Mutating an antibody against the sulfurtransferase GlpE

The surface this antibody covers on GlpE, a bacterial thiosulfate sulfurtransferase, is built from loops and the helices beside them. It mixes greasy side chains with polar groups and exposed backbone. Every structure here is a model, and every verdict on binding is a prediction drawn from the modeled interface rather than a measurement.

The target sequence is: MSTFKHLSVDQAQQLLQDDNCQIVDIRDQQSYSLNHIEGATHLHNENVAGFVDAADKNAPLIVYCYHGNSSQGAAQYFANQGFAEVYSMDGGFEQWRQLYPSVSDN

The binder, an Fv with VH and VL chains, starts as: VH: EVQLQQSGAELVKPGASVKLSCTASGFTFIFYPIHWVKQRPEQGLEWIGRIFPYSGLTKYDPKFQGKATITADTSSNSAYLQLSSLTSEDTAVYYCSRSYEDEDPYYWGQGTLVTVSA VL: DIQMTQSPSSLSASLGGKVTITCKASQDIRNELAWYQHKPGKGPRLLIHYASYLEPGIPSRFSGSGSGRDYSFSISNLEPEDIATYYCLQSYSLSTFGGGTKLEIK

The two are predicted to dock like this:
Amino acid sequence: MSTFKHLSVDQAQQLLQDDNCQIVDIRDQQSYSLNHIEGATHLHNENVAGFVDAADKNAPLIVYCYHGNSSQGAAQYFANQGFAEVYSMDGGFEQWRQLYPSVSDN
Amino acid sequence: EVQLQQSGAELVKPGASVKLSCTASGFTFIFYPIHWVKQRPEQGLEWIGRIFPYSGLTKYDPKFQGKATITADTSSNSAYLQLSSLTSEDTAVYYCSRSYEDEDPYYWGQGTLVTVSA
Amino acid sequence: DIQMTQSPSSLSASLGGKVTITCKASQDIRNELAWYQHKPGKGPRLLIHYASYLEPGIPSRFSGSGSGRDYSFSISNLEPEDIATYYCLQSYSLSTFGGGTKLEIK
């Protein structure tokens, strides 16, 4: 049974330099719209199945939430769906935004 | 709108088991931990445990190990609390809750009264 | 596991006054402490998270402070709507409520 790995904010920034690294934001829509990591796909009930169906399951996947708690379980979910290399980002977006740039839909 | 709809009141006999439900809407159920909290008037609030619905991973307060079992069904957006070997000490209102920012309980169901009576 | 000792168990104060409630943890909880207001027939209401951060919509007369093992919660300019039972909750390791403080206004 595959499982996810932990990733620090600094390690996530490094990994995102790879062209094929995927990143998903599992926070509420309002939080994503206000501020999120550039390139992150917002996942929710209506699109999570489509994401799993379409994604390259051999490419690295970073999952983040607010503080890194919910993203651990979500990362395990994606590992169970066949993603070979899944990470949960410790510290979540709240730590990311203190150290690195972010973008807004607004 | 985030909503947690809990199952109705239960009247049960000592020694039996009961399973309470909490059905979620208005958020991405699989990504948020669901907490269960026990409320008795004279003992206040007690955190029972939480589940991450997507993986089924649970954590419990040691006082509820062996007493409580938390499960989730992602197809119905529902979490469950099963209480076993019921005694009068289990008479309480039980709340389910979702965190605001994946840490502290913020959104609450309406509560389910369980009464254990011979 | 972490024990939380909340004091006092009850208190009575005058309208317009100030009250302070304390919680002491059995070990350092790194500010992972929240304060809740609970009224009969309703679910608890989160007032303060991470020791001192006031939740949106909560009046500024509510405040929290502390670090390490020792935390305080205060209400100034007491109003009749403040009649409630107040709880701290640590979330550093599992979660543990304090014993509660019943506030009455005389």
């Amino acid at each position: 049974m595959s499982t996810f790995k932990h990733l620090s904010v600094d390690q996530a920034q490094q990994l995102l330099q790879d062209d094929n690294c995927q990143i998903v934001d599992i926070r509420d829509q309002q939080s994503y719209s206000l501020n999120h990591i550039e390139g992150a796909t917002h996942l929710h009930n209506e699109n999570v199945a489509g994401f799993v169906d379409a994604a390259d399951k051999n490419a690295p996947l970073i999952v983040y939430c607010y503080h890194g708690n919910s993203s651990q379980g979500a990362a395990q979910y994606f590992a169970n769906q066949g993603f070979a290399e899944v990470y949960s980002m410790d510290g979540g977006f709240e730590q990311w935004r203190q150290l690195y740039p972010s973008v807004s839909d607004n | 709108e985030v909503q947690l709809q809990q199952s109705g009141a239960e009247l049960v006999k000592p020694g039996a088991s009961v399973k309470l439900s909490c059905t979620a809407s208005g958020f991405t159920f699989i990504f948020y931990p669901i907490h269960w909290v026990k409320q008795r008037p004279e003992q206040g609030l007690e955190w029972i445990g939480r589940i991450f619905p997507y993986s089924g991973l649970t954590k419990y307060d040691p006082k509820f190990q062996g007493k409580a079992t938390i499960t989730a069904d992602t197809s119905s957006n529902s979490a469950y609390l099963q209480l076993s070997s019921l005694t009068s000490e289990d008479t309480a209102v039980y709340y389910c809750s979702r965190s605001y920012e994946d840490e502290d309980p913020y959104y609450w169901g309406q509560g389910t009264l369980v009464t254990v009576s011979a | 596991d972490i024990q939380m000792t909340q004091s006092p168990s009850s208190l009575s104060a005058s309208l317009g006054g100030k009250v302070t409630i304390t919680c002491k943890a059995s070990q350092d909880i790194r500010n992972e402490l929240a304060w809740y207001q609970h009224k009969p027939g309703k679910g608890p209401r989160l007032l303060i998270h991470y020791a001192s951060y006031l939740e949106p919509g909560i009046p500024s007369r509510f405040s929290g402070s502390g670090s390490g093992r020792d935390y305080s919660f205060s209400i100034s300019n007491l109003e009749p709507e403040d009649i409630a039972t107040y709880y701290c909750l640590q979330s550093y390791s599992l979660s543990t409520f304090g014993g509660g403080t019943k506030l009455e206004i005389k």

Residues are numbered sequentially along each chain, not by an antibody scheme. At the outset, the contacts come from VH. Its first binding loop, CDR-H1, lays Phe31 against GlpE's Ile26, Leu43, Val48 and Ala74, while CDR-H2 reaches the target's Tyr77 and CDR-H3 meets the loop around His67. At each step, a script mutates the working design, meaning the best one so far, and the variant is compared with it.

Is the binder improved by VH S55D? It appears not, as predicted binding hardly changes. VH Ser55, in CDR-H2, only grazes the target's Gly73, and the aspartate finds no steady partner. Elsewhere, VH Asp102 loses its packing against GlpE's Asn69. A charge at the rim seems to matter little in this setting, and the serine stays.

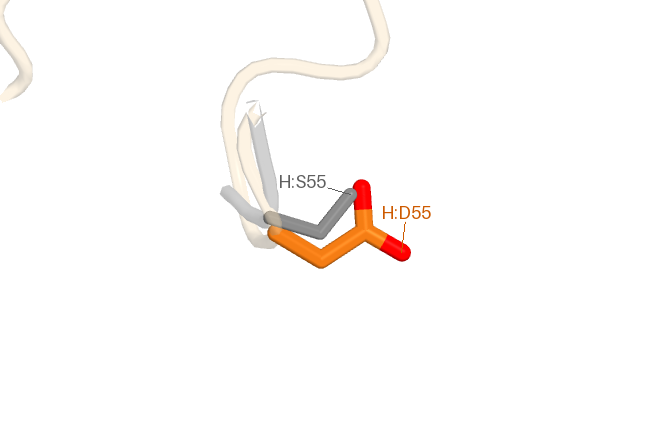
VH S55D, with the old side chain in gray and the new one in orange; target residues, blue in these close-ups, are too distant to be drawn here. Dashes in these pictures mark polar contacts in a single prediction; a bond that most other predictions lack is treated as absent in the text.

Is the VH F29I variant predicted to improve on the working design? No, the two are roughly equal. VH Phe29, in CDR-H1, just brushes the target's Asn45, and the smaller isoleucine makes no lasting contact. VH Asp102 again slips off GlpE's Asn69. The ring has little hold on the target to lose, which may explain the indifference. The mutation is set aside.

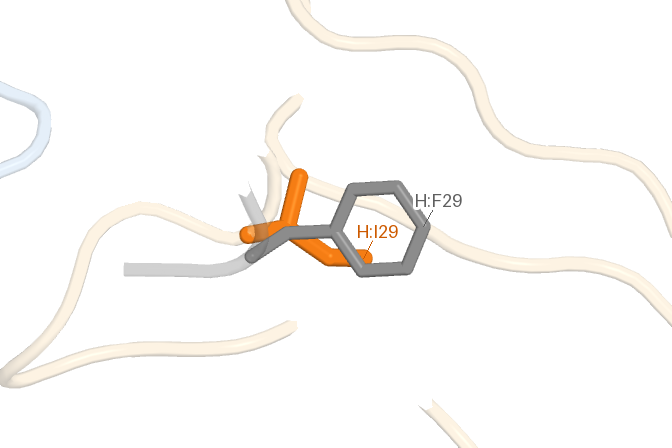
VH F29I, with no target residue near enough to be drawn.

True or false: VH Y32F with VH R98G weakens the binder's hold on GlpE. False, since predicted binding barely shifts. VH Tyr32 hydrogen bonds to the target's Asp28 and rests on Tyr66, while VH Arg98 forms a salt bridge with the same aspartate. Phenylalanine has no hydroxyl and packs against GlpE's Ile26 instead, and glycine gives up the salt bridge.

The binder also shifts its pose. VH Glu101 gains a hydrogen bond to the backbone of the target's Gln29, though VH Asp102 ends up near the like charge of Asp28. Gains and losses may cancel, suggesting that the original bonds to Asp28 are replaceable. Neither mutation is kept.

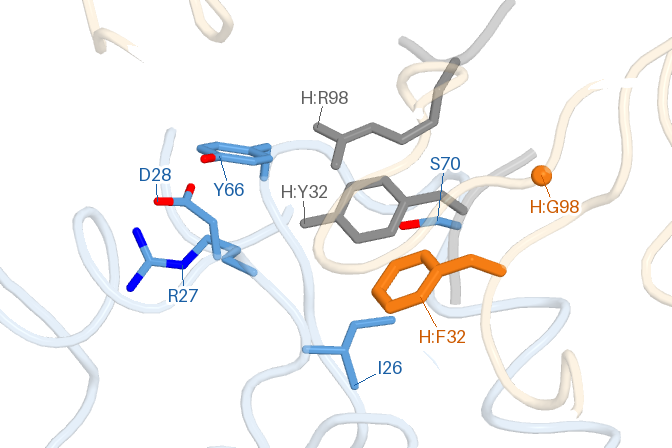
VH Y32F and R98G, shown with target residues Ile26, Arg27, Asp28, Tyr66 and Ser70.

If VH F31V and VH E101I went into the binder, would the complex be more or less stable? Less stable, by prediction. The variant has no reliable pose, so only the old contacts can be described. VH Phe31 covers the target's hydrophobic patch, and VH Glu101 lies against Tyr66 and hydrogen bonds to His67. Valine has far less surface to bury, and isoleucine's side chain cannot hydrogen bond. Either loss could be responsible, and both mutations are dropped.

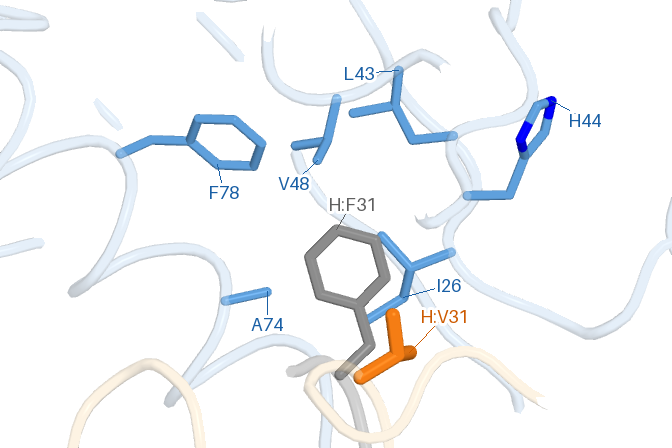
VH F31V laid onto the earlier design's pose, with target residues Ile26, Leu43, His44, Val48, Ala74 and Phe78.

Does VH F52Y with VH Y54T improve binding? No, the pair is predicted to be about neutral. In CDR-H2, Phe52 skims the target's Asn69 and Gly73, and its tyrosine replacement has no steady contact. VH Tyr54 leans on GlpE's Tyr77, and the much smaller threonine still does. That contact apparently does not need a ring on the binder's side. The working design remains the starting one.

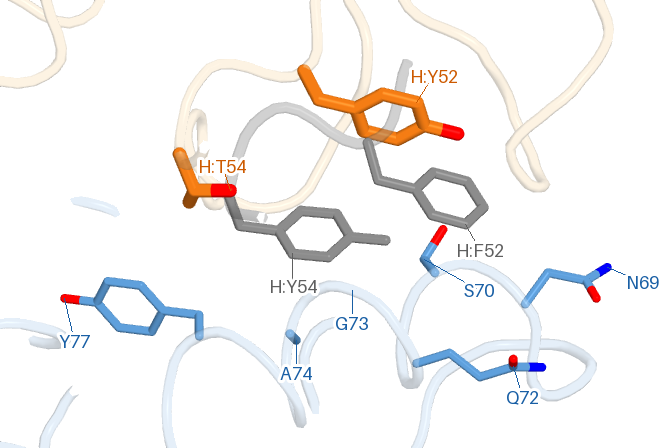
VH F52Y and Y54T, shown with target residues including Asn69, Gly73 and Tyr77.

Is the binder improved by VH T28L together with VL R30S? It appears so, with stronger predicted binding. VH Thr28 sits against the target's His44 and Asn45. Leucine, longer and with a wholly nonpolar side chain, keeps His44 and reaches Ile26, Leu43 and Val48. VH Tyr54 also gains a hydrogen bond to GlpE's Asn80.

VL position 30 has no steady contact as either arginine or serine. Burying leucine in the greasy patch is therefore the likelier explanation, although this step cannot separate the two mutations. Both enter the working design.

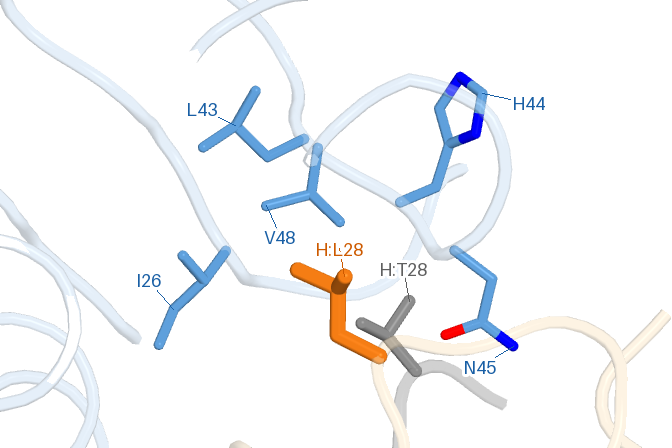
VH T28L, shown with target residues Ile26, Leu43, His44, Asn45 and Val48.

Would VH I30M with VH E101D be expected to beat the working design? Yes, by a wide margin. VH position 30 packs against the target's Tyr77 as either isoleucine or methionine. The visible change is in CDR-H3, where Glu101 reaches only GlpE's Tyr66 and His67. Asp101 nestles against Cys65, Tyr66, His67 and Asn69. It hydrogen bonds to the target backbone at His67, Gly68 and Ser70 and to the Ser70 side chain, while its own backbone bonds to Asn69.

Loops that point their backbone NH groups inward make good cradles for anions, and the shorter acid plausibly fits this one better. The gain comes even though VH Arg98 loses its salt bridge and VH Asp102 loses its hydrogen bond to the target's Ser70. Methionine's share is unknown, and both mutations are carried forward.

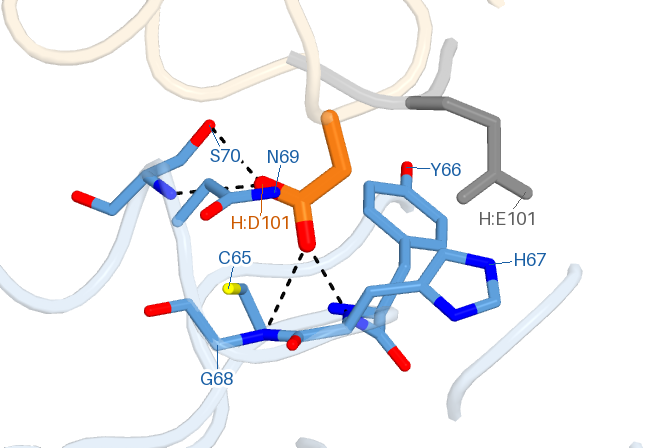
VH E101D, with the old binder laid onto the new pose, beside target residues Cys65 through Ser70.

True or false: VH Y100R makes this a weaker binder. True, it is predicted to be much weaker. VH Tyr100 lies against the target's Tyr66 and His67, whereas arginine keeps only Tyr66. Next door, VH Asp101 loses its hydrogen bonds to GlpE's Ser70. New bonds from VH Arg98 to the target's Tyr66 and from VH Tyr107 to its Asp28 do not compensate. The flat ring probably helps seat the aspartate in a way that a flexible, charged chain cannot. Tyrosine stays.

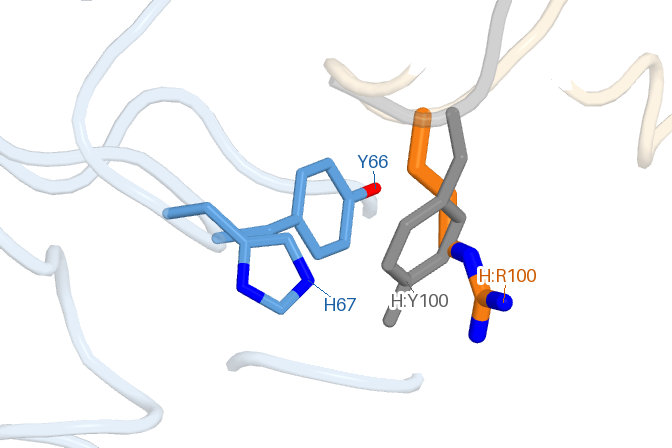
VH Y100R, shown with target residues Tyr66 and His67.

With VH L28F and VH Y54F in place, would the complex be more or less stable? Far less stable, according to the model. By now VH Leu28 touches the target's Ile26, Leu43, His44, Asn45 and Val48. Phenylalanine keeps only His44 and Asn45, perhaps because its rigid ring cannot enter the same space. VH Phe54 packs against GlpE's Gly73 and Tyr77 but lacks the hydroxyl that bonds to Asn80.

The disturbance extends to CDR-H3, where Tyr100 leaves the target's His67 and Asp101 loses its bond to the Ser70 backbone. The VH Arg98 salt bridge returns without rescuing the design. Neither mutation can be blamed alone, and both are discarded.

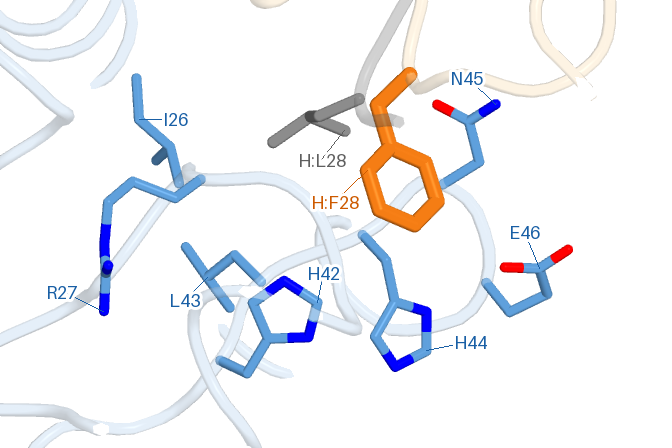
VH L28F, shown with target residues including Ile26, Leu43, His44 and Asn45.

Does VH F29V with VH F31W improve binding? No, predicted binding gets worse. The backbone of VH Phe29 now hydrogen bonds to the target's Asn45, a contact that valine does not hold. VH Phe31 rests on GlpE's Ile26, Ala74 and Tyr77. Tryptophan leaves Tyr77 and spreads onto Leu43, His44, Val48 and Phe78, while VH Leu28 comes off Ile26 and Leu43. The larger ring may be crowding out its neighbor, though the valine could also contribute. The pair is not adopted.

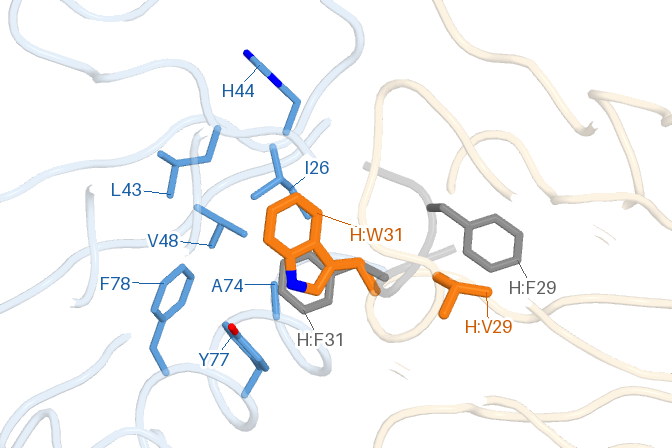
VH F31W and F29V, shown with target residues including Ile26, Leu43, Val48, Ala74 and Phe78.

Is the binder improved by VH L28M? It appears not, as modeled binding weakens. Methionine keeps the target's His44, Asn45 and Val48 but misses Ile26 and Leu43, which threonine and phenylalanine also fail to reach. Because this mutation comes alone, it is good evidence that being hydrophobic is not enough here. Leucine's branched tip seems to suit the patch, and it is retained.

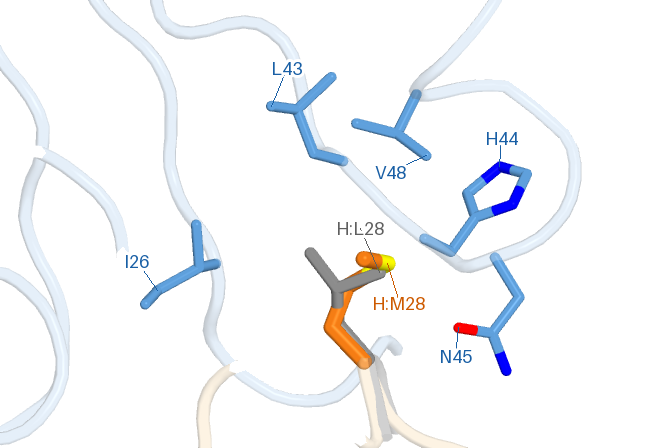
VH L28M, shown with target residues Ile26, Leu43, His44, Asn45 and Val48.

Is the VH G26R variant predicted to outdo the working design? No, it is a step backward. Glycine and arginine both only graze the target's Asp28 and Gln29, so the new charge earns no salt bridge. VH Leu28 loses its packing on GlpE's Asn45, while VH Asn77 picks that residue up. These contacts do not clearly explain the decline, though CDR-H1 may rely on glycine's backbone freedom. Glycine stays.

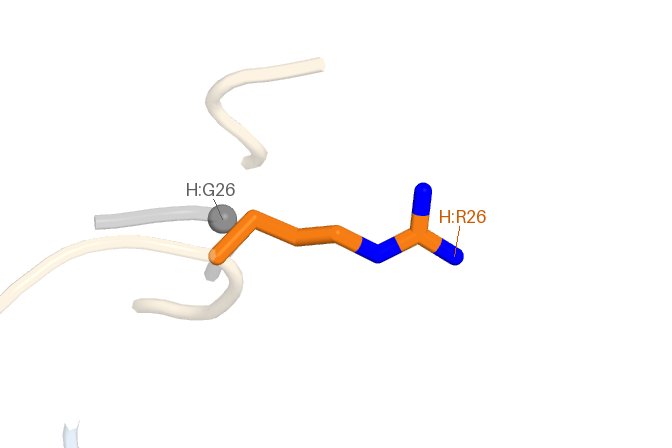
VH G26R, with no target residue close enough to be drawn.

True or false: VH Y100P with VH D101Y weakens binding. True, and the predicted loss is large. Proline gives up Tyr100's packing and only brushes the target's Asp28 and Tyr66. The tyrosine at VH 101 touches GlpE's Tyr66 but makes none of the aspartate's hydrogen bonds. A bulky, neutral ring is presumably a poor match for an anion cradle, and proline may also constrain CDR-H3. Once more the VH Arg98 salt bridge reappears in a poorer design, and neither mutation is kept.

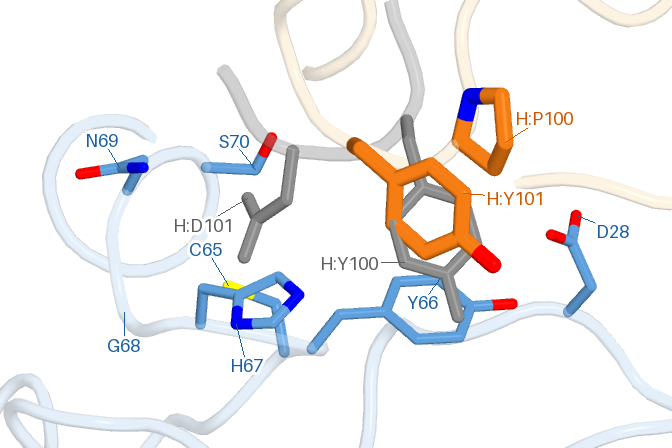
VH D101Y and Y100P, shown with target residues Asp28 and Cys65 through Ser70.

Would VH G26Y and VH Y32H leave the complex more or less stable? Much less stable in the prediction, with no trustworthy pose to inspect. In the working design, VH Gly26 sits at the rim, while VH Tyr32 hydrogen bonds to the backbone of the target's Ile26 and packs against Tyr66 and Ser70. The shorter histidine may not span that gap, or replacing glycine may disturb the loop. Both ideas are guesses, and the pair is rejected.

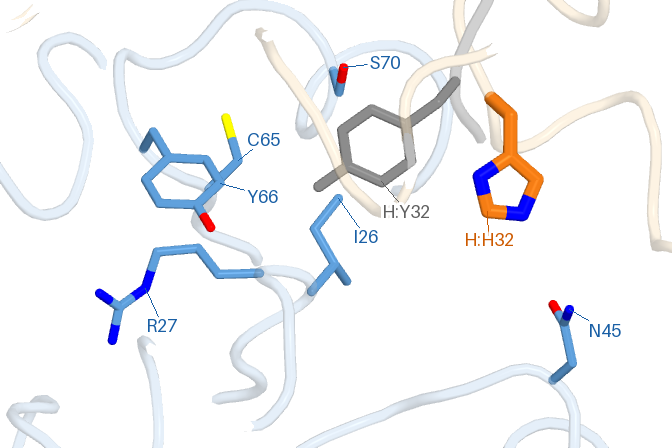
VH Y32H, shown with target residues including Ile26, Tyr66 and Ser70.

Does VH S55D improve binding on the current working design? Yes, this time it is predicted to help. Neither serine nor aspartate holds a steady contact with the target, but VH Met30 gains packing on GlpE's Val48 and VH Phe52 settles against Gly73. The effect seems indirect, and the contacts do not reveal its cause. A mutation that is neutral in one background can evidently matter in another. This one is kept.

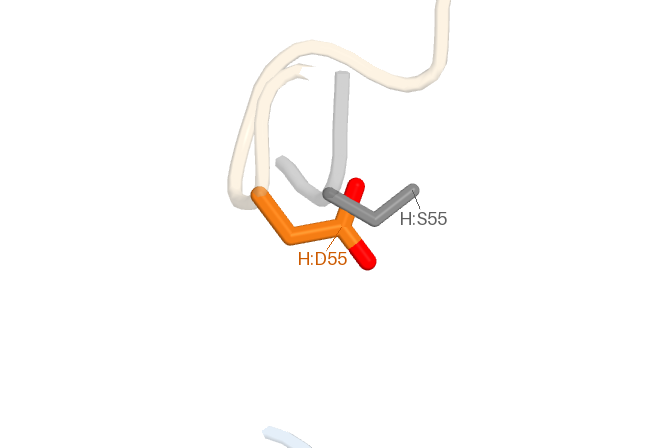
VH S55D, with no target residue within drawing range.

That variant is the best design overall, carrying VH T28L, I30M, S55D and E101D along with VL R30S. Its predicted binding is far better than that of the starting design, and its interface is modeled with confidence.

Its sequence is: VH: EVQLQQSGAELVKPGASVKLSCTASGFLFMFYPIHWVKQRPEQGLEWIGRIFPYDGLTKYDPKFQGKATITADTSSNSAYLQLSSLTSEDTAVYYCSRSYDDEDPYYWGQGTLVTVSA VL: DIQMTQSPSSLSASLGGKVTITCKASQDISNELAWYQHKPGKGPRLLIHYASYLEPGIPSRFSGSGSGRDYSFSISNLEPEDIATYYCLQSYSLSTFGGGTKLEIK

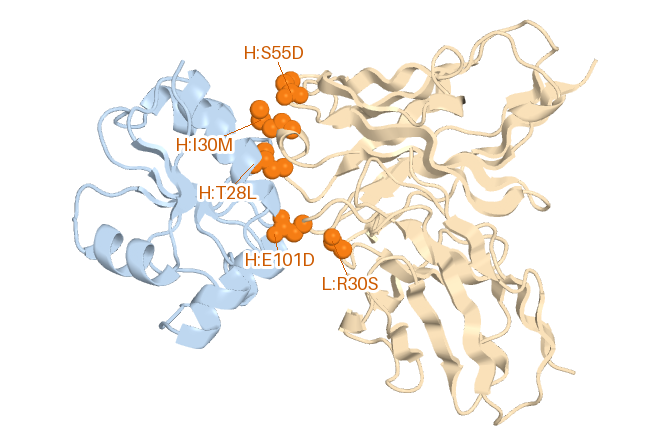
The whole final complex, with the target in pale blue, the binder in pale orange and the side chains that differ from the start as orange spheres.

The predictions favor a binder that holds two neighboring parts of GlpE. The hydrophobic patch of Ile26, Leu43, Val48, Ala74, Tyr77 and Phe78 takes nonpolar side chains of well-matched shape, here leucine at VH 28, methionine at VH 30 and phenylalanine at VH 31. The target loop from Cys65 to Ser70 takes a short acid, aspartate at VH 101, with an aromatic ring at VH 100 against Tyr66 and His67. VH Tyr32 bridges the two areas, and the CDR-H1 backbone bonds to the target's Asn45. At the rim, VH Asp55 is favored once the rest is in place.

The predictions argue against methionine at VH 28, arginine at VH 100 and giving up the glycine at VH 26. With less certainty, since these come in pairs, they also disfavor a ring at VH 28, a smaller or larger residue at VH 31, and a nonacidic one at VH 101. A salt bridge to the target's Asp28 appears dispensable, and is not worth gaining at the expense of the hydrophobic patch or the aspartate's cradle.